# Mutating a minibinder against a DUF2283 protein

The target is a small DUF2283 domain-containing protein from Actinomycetes, possibly one domain of a longer chain. Its site spans several strands and adjoining loops, where acidic side chains lie among hydrophobic ones.

Target sequence: METPSGTYDAEADAAYFYVVAHIGDDEAVQQEMIDRPDGYVGLDFDRQGRLLGVEVIGARAQLRAETLNALRRIDV

The starting design was a helical minibinder of 94 residues: QSFYSRLELLAHLRVLLVQLKNLEFALSKIEAMKEARNEVSKLREEVKDFYVSVRFNRKDFDSEGSEKRLEEYNKKYLSYDDRYREFKEELAAQ

Co-folded model of the target and the binder:
Amino acid sequence: METPSGTYDAEADAAYFYVVAHIGDDEAVQQEMIDRPDGYVGLDFDRQGRLLGVEVIGARAQLRAETLNALRRIDV
Amino acid sequence: QSFYSRLELLAHLRVLLVQLKNLEFALSKIEAMKEARNEVSKLREEVKDFYVSVRFNRKDFDSEGSEKRLEEYNKKYLSYDDRYREFKEELAAQ
């Protein structure tokens, strides 16, 4: 069982999960932000409306600890 | 002191978005503060729109203007948070 590729910024308590192998600069041009009880889940789309990645704001409350701990840290 | 970078600003906005959500939820439990809850909800939507604009308008990023706008949002958040705390202190005094 593999965990998703992604990053975690502990300062902001935000995680990002890549749906595609590579997201270039300026590829994501819109986000649909979904309200959750403990934060937000944002869906990033390219110009053709294809899903590129998923942002989790308020990540400690919304992700399993094992998932969060497996993400690459980017806050330092 | 220099102004926040785009990435630093985004990190601060993510924190503010969670703060606004928590305050809106706390206010939703208090009928007497329904108007304040509605105002916080509108502010949270404004901050969401600003967050999206900062994320996707890299070429036109204005660090000084954006930081001043963040300061204005933080001030509004703190004003509503103070009203919430004041209400709770008044109830505790009864």
């Amino acid at each position: 069982m593999e965990t998703p590729s992604g990053t975690y910024d502990a300062e902001a308590d935000a995680a990002y999960f890549y749906v595609v192998a590579h997201i270039g600069d300026d590829e994501a041009v819109q986000q649909e932000m979904i309200d959750r009880p403990d934060g937000y889940v944002g869906l990033d789309f390219d110009r053709q409306g294809r899903l590129l990645g998923v942002e989790v704001i308020g990540a400690r409350a919304q992700l399993r600890a094992e998932t969060l701990n497996a993400l690459r840290r980017i806050d330092v | 002191q220099s102004f926040y970078s785009r990435l630093e600003l985004l990190a601060h906005l993510r924190v503010l978005l969670v703060q606004l959500k928590n305050l809106e939820f706390a206010l939703s439990k208090i009928e007497a503060m329904k108007e304040a809850r509605n105002e916080v909800s509108k502010l949270r939507e404004e901050v969401k729109d600003f967050y999206v604009s900062v994320r996707f308008n890299r070429k036109d990023f204005d660090s000084e203007g954006s930081e001043k706008r963040l300061e204005e949002y933080n001030k509004k958040y703190l004003s509503y948070d103070d009203r919430y705390r004041e209400f709770k202190e008044e109830l505790a005094a009864q």

All structures and binding outcomes here were predicted by computer, and none was measured. A script chose the mutations, applying each trial's changes to the best binder so far, called the running best.

## Trial 1: Tyr51→Asn

With Tyr51→Asn in the binder's second helix, the modelled interface deteriorated. The tyrosine had rested against the target's Met33, Glu55 and Ile57 and hydrogen-bonded to Glu55. Asparagine only grazed target Gln31 and Met33, probably being too short to replace either the ring or its hydroxyl. Tyrosine stayed.

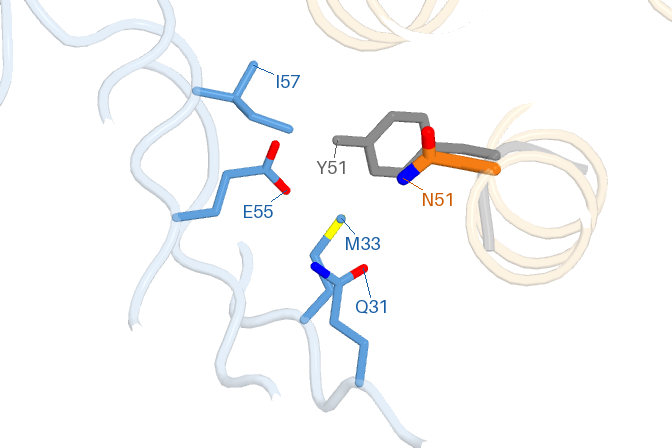
Tyr51→Asn near Gln31, Met33, Glu55 and Ile57, with the old side chain in gray, the new one in orange and target residues in blue. The close-ups each come from a single predicted structure, whose polar contacts are dashed; only those that persist from model to model count as bonds in the text.

## Trial 2: Lys21→Arg

Lys21→Arg, in the first helix, improved the modelled interface and entered the running best. Both side chains hydrogen-bonded to the backbone of target Arg36 and lay against Tyr40, while only lysine packed against Gly39. These contacts do not explain the gain.

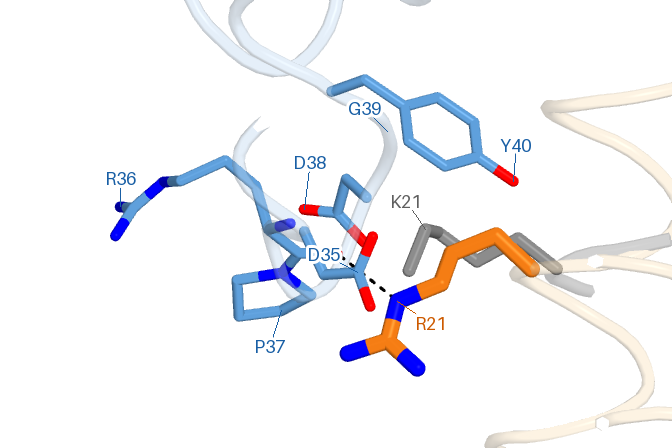
Lys21→Arg beside the target stretch from Asp35 to Tyr40.

## Trial 3: Leu17→Met, Val52→Met and Phe56→Tyr

The modelled interface deteriorated when Leu17→Met, Val52→Met and Phe56→Tyr were combined. In the first helix, Met17 kept leucine's packing and backbone hydrogen bond with target Tyr40 and added Met33. In the second, Met52 brushed target Gln31, as valine had, and also Met33. Tyr56 preserved the ring's contacts from target Ala28 to Gln31, adding hydrogen bonds to Asp44 and the Gln31 backbone.

The added contacts leave the setback unexplained, and no single mutation could be blamed. All were dropped.

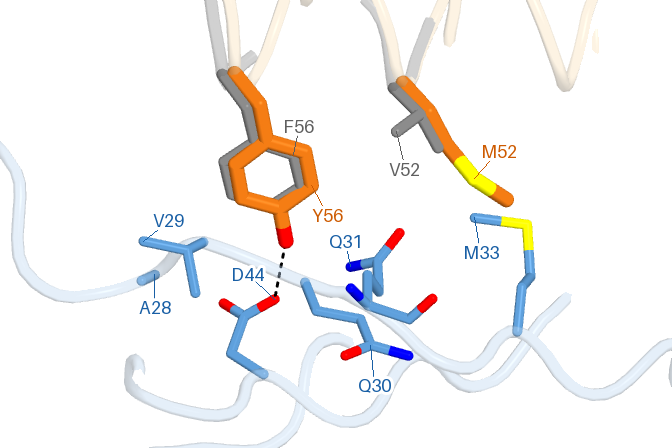
Phe56→Tyr and Val52→Met near target Ala28 to Gln31, Met33 and Asp44.

## Trial 4: Arg21→Ser, Arg55→Tyr and Phe56→His

Together, Arg21→Ser, Arg55→Tyr and Phe56→His made the modelled interface deteriorate sharply. Ser21 lost the hydrogen bond to target Arg36 and only skimmed Pro37 to Tyr40. In the second helix, Tyr55 traded salt bridges with target Asp44 and Glu55 for packing against Gln31 and Asp44 and a hydrogen bond to the latter. His56 gave up target Ala28 but hydrogen-bonded to the Val29 and Gln31 backbones.

The binder also shifted on the target. Losing the salt bridges plausibly hurt, though the effects could not be separated, and the set was discarded.

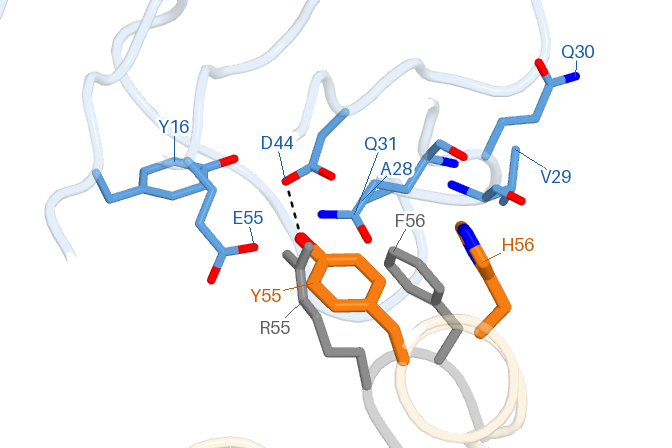
Phe56→His and Arg55→Tyr near target Tyr16, Ala28 to Gln31, Asp44 and Glu55.

## Trial 5: Arg44→Asn

After Arg44→Asn in the second helix, the modelled interface deteriorated. A salt bridge with target Asp35 gave way to a hydrogen bond with Tyr40. Binder Leu17 lost its backbone bond to that tyrosine, although new packing appeared along the first helix. A neutral amide seemed a poor substitute for a positive charge facing an aspartate, and arginine was retained.

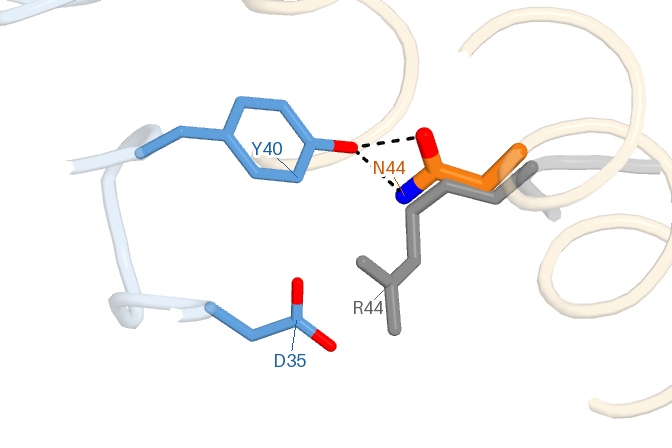
Arg44→Asn with target Asp35 and Tyr40.

## Trial 6: Arg14→Lys

The first-helix mutation Arg14→Lys improved the modelled interface. Lysine kept the salt bridge to target Glu55 and the packing against Ala12 and Ile57, and added target Ala14. The binder's Ala11 also settled against target Ala12. A slimmer side chain with the same charge may have allowed a closer fit. Lys14 was carried forward.

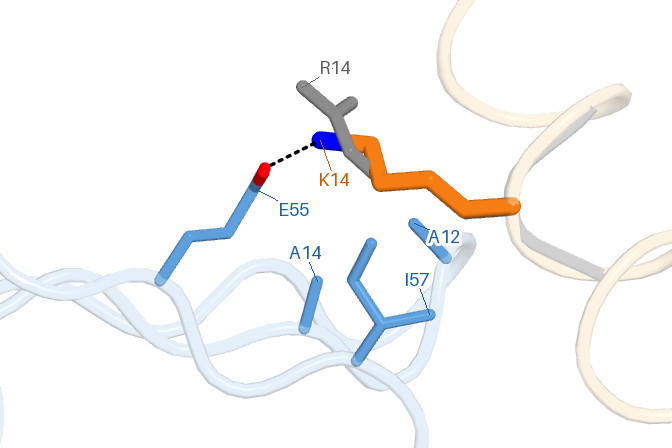
Arg14→Lys among target Ala12, Ala14, Glu55 and Ile57.

## Trial 7: Ala11→Thr

Ala11→Thr left the modelled interface essentially unchanged. From the first helix, either residue packed against Glu11 and Ala12 in a target loop, although with threonine the binder's Val15 lost its contact with Ala12. The modest extra bulk was apparently tolerated without adding anything, so alanine remained.

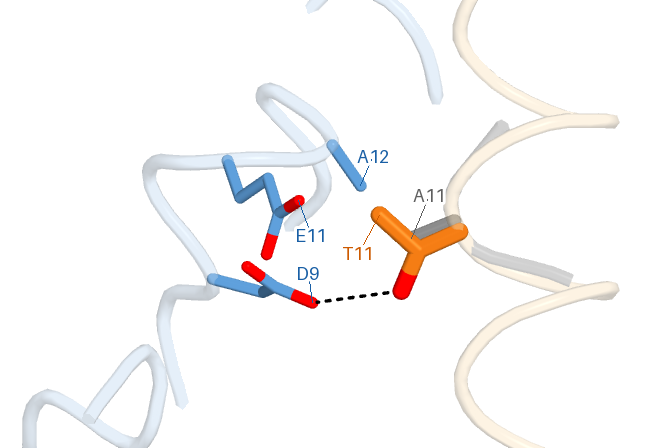
Ala11→Thr beside target Asp9, Glu11 and Ala12.

## Trial 8: Arg21→Gln, Phe25→His and Val52→Leu

Combining Arg21→Gln, Phe25→His and Val52→Leu improved the modelled interface. Gln21 kept the hydrogen bond to the target's Arg36 backbone and the contact with Tyr40, while also packing against Gly39 and bonding to its backbone. An amide suits exposed backbone because it can both donate and accept hydrogen bonds.

In the first helix, His25 lightly touched target Pro37, where phenylalanine had made no stable contact. The longer Leu52 packed against target Gln31, which valine had only brushed, and binder Leu17 gained Met33. The mutations joined the running best together, their individual contributions unknown.

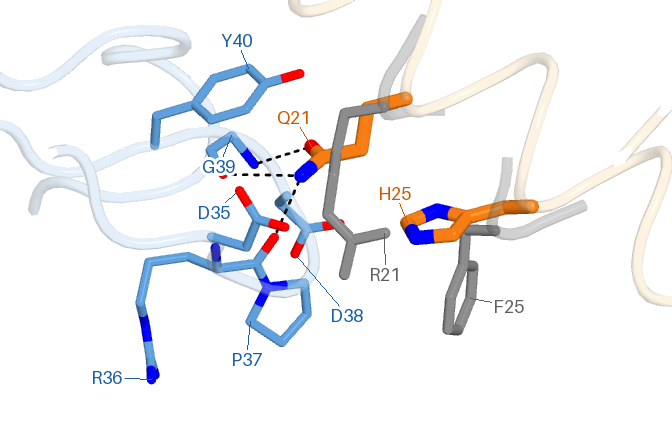
Arg21→Gln and Phe25→His along target Asp35 to Tyr40.

## Trial 9: Arg55→Leu

The modelled interface deteriorated severely with Arg55→Leu. Arginine had formed salt bridges with target Asp44 and Glu55, whereas leucine made only glancing contact with Ala28 and Gln31. Binder Lys14 and Leu17 also lost some packing, though Val18 gained some. As with tyrosine in trial 4, this acidic patch was left without its positive partner, the likely cause. Arginine stayed.

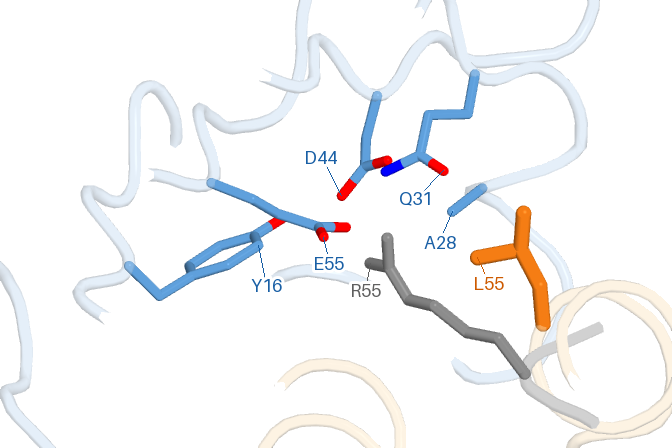
Arg55→Leu near target Tyr16, Ala28, Gln31, Asp44 and Glu55.

## Trial 10: Leu7→Arg

Leu7→Arg, early in the first helix, made no appreciable difference to the modelled interface. Leucine had only grazed the target's terminal Val76, and arginine found no lasting partner. Binder Lys14 slipped away from target Ala14 at no evident cost. Position 7 appeared peripheral, and the mutation was not kept.

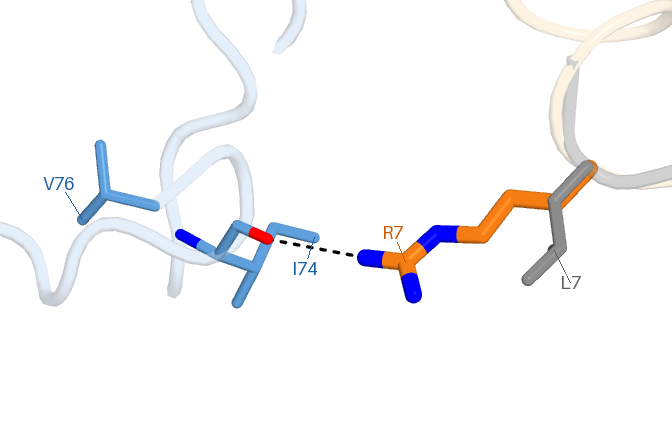
Leu7→Arg near target Ile74 and Val76.

## Trial 11: Ala11→Tyr

Under Ala11→Tyr, the modelled interface deteriorated. The ring kept target Glu11 and Ala12 and reached Val76. Elsewhere, however, binder Val15 lost Ala12, Leu17 lost Met33, and Arg58 in the third helix lost its salt bridge to target Asp25. A site that accepted threonine may have been too tight for a large ring, so alanine was retained.

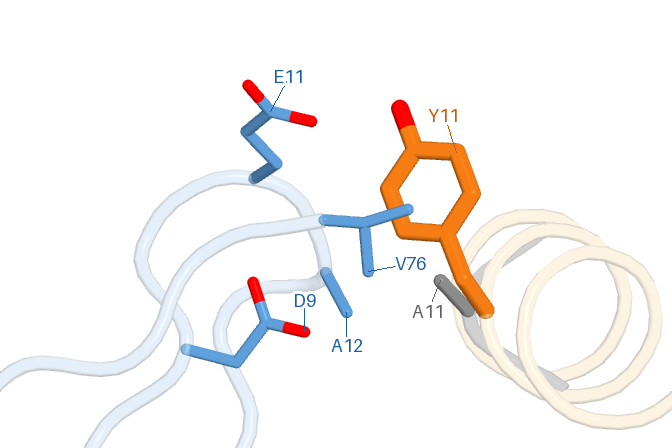
Ala11→Tyr with target Asp9, Glu11, Ala12 and Val76.

## Trial 12: Leu17→Met

On its own, Leu17→Met kept the modelled interface about level. Methionine reproduced leucine's packing against target Met33 and Tyr40 and its backbone hydrogen bond to Tyr40, while binder Leu52 gained contact with Met33. These similarly sized hydrophobic residues seemed interchangeable here. The running best kept leucine.

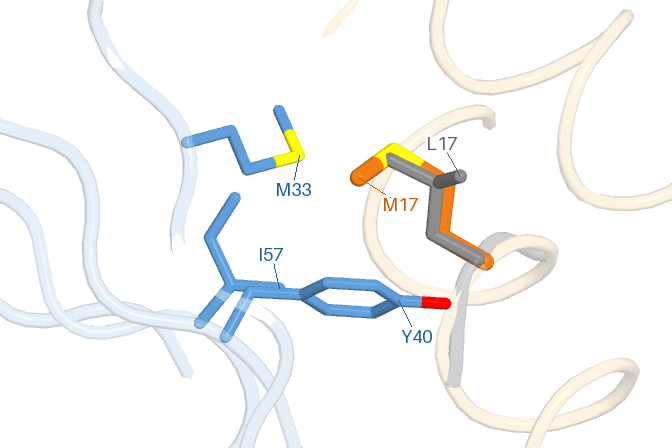
Leu17→Met against target Met33, Tyr40 and Ile57.

## Trial 13: Arg44→His

Arg44→His caused the modelled interface to deteriorate greatly. Like asparagine, histidine hydrogen-bonded to target Tyr40 and gave up the Asp35 salt bridge. Binder Lys14 and Leu17 lost packing too. Binder Glu45 was no longer close to the like-charged Asp35, but this did not compensate. Shorter and mostly uncharged, histidine probably could not do arginine's job, and it was rejected.

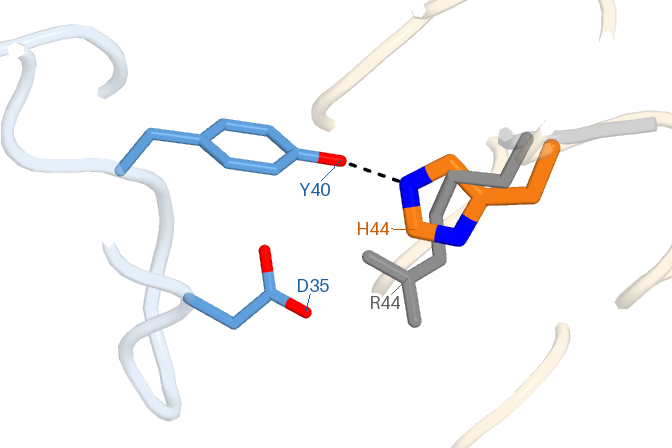
Arg44→His with target Asp35 and Tyr40.

## Trial 14: Glu8→Gln

The modelled interface held steady after Glu8→Gln in the first helix. Glutamate's faint contact with target Val76 vanished, as did binder Leu17's contact with Met33. The charge had no salt bridge to lose, which may explain why removing it mattered so little. Glutamate remained.

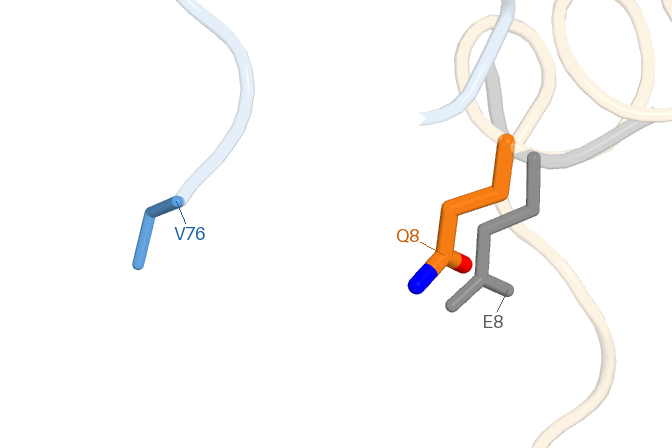
Glu8→Gln near target Val76.

## Trial 15: Leu7→Ala

Leu7→Ala neither improved the modelled interface nor made it deteriorate noticeably. The slight contact with target Val76 disappeared, along with binder Arg58's salt bridge to Asp25. Since leucine, arginine and alanine fared alike, position 7 probably contributed little. The running best was unchanged.

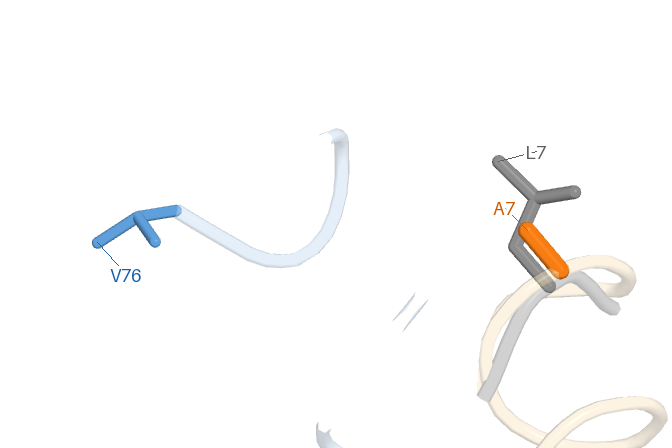
Leu7→Ala near target Val76.

## Trial 16: Lys14→Arg, Leu17→Met and Leu52→Met

With Lys14→Arg, Leu17→Met and Leu52→Met together, the modelled interface deteriorated. Arg14 kept the salt bridge to target Glu55 but lost target Ala14. Met17 matched leucine's contacts, and Met52 added target Met33 to Gln31. Binder Ala11 lost its packing against Ala12, and Arg58 its salt bridge to Asp25.

Met17 alone had been neutral, and lysine had outperformed arginine at position 14, so that reversal was a reasonable suspect. Met52, never tested alone, may also have contributed. None was kept.

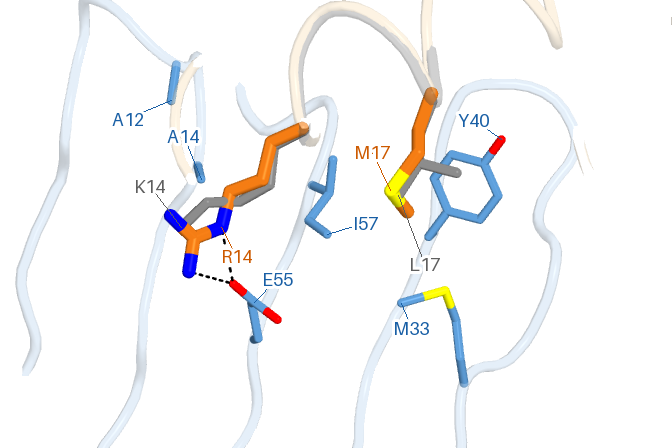
Lys14→Arg and Leu17→Met near target Ala12, Ala14, Met33, Tyr40, Glu55 and Ile57.

## The final design

The best design overall came from trial 8 and differed from the start by Arg14→Lys, Lys21→Gln, Phe25→His and Val52→Leu. Its modelled interface was confidently predicted and had improved greatly over the starting one.

Final sequence: QSFYSRLELLAHLKVLLVQLQNLEHALSKIEAMKEARNEVSKLREEVKDFYLSVRFNRKDFDSEGSEKRLEEYNKKYLSYDDRYREFKEELAAQ

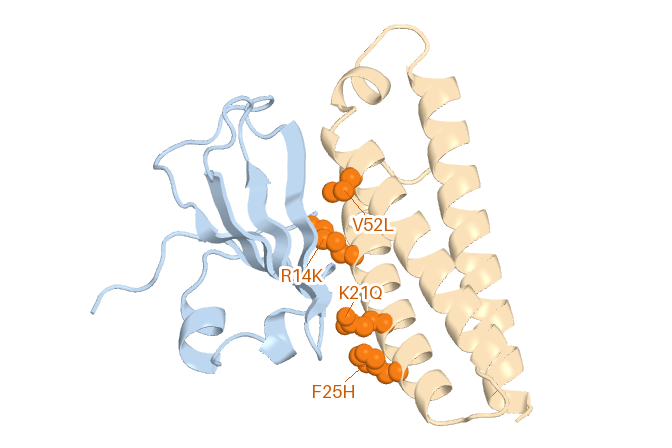
The whole final complex, with the target in pale blue, the binder in pale orange and the side chains that differ from the start as orange spheres.

## What this target wants from a binder

The predictions favored positive side chains facing the target's acids: binder Arg55 at Asp44 and Glu55, Arg44 at Asp35, and Lys14, in preference to arginine, at Glu55. They also favored Tyr51, whose ring lay against target Met33 while it hydrogen-bonded to Glu55, and leucine or methionine at binder position 17, against Met33 and Tyr40.

At binder position 21, the best designs used a long polar side chain that reached the target's Arg36 backbone, although Gln21 was favored only in company with His25 and Leu52. Binder Val18, Lys48 and Phe56 also lined the interface, but were never mutated alone. Positions 7 and 8 tolerated the changes tried.

The predictions argued against removing the charge at binder positions 44 or 55, shortening Tyr51, or placing a bulky ring at position 11. New hydrogen bonds did not make up for lost salt bridges, and extra contacts alone did not ensure a better modelled interface.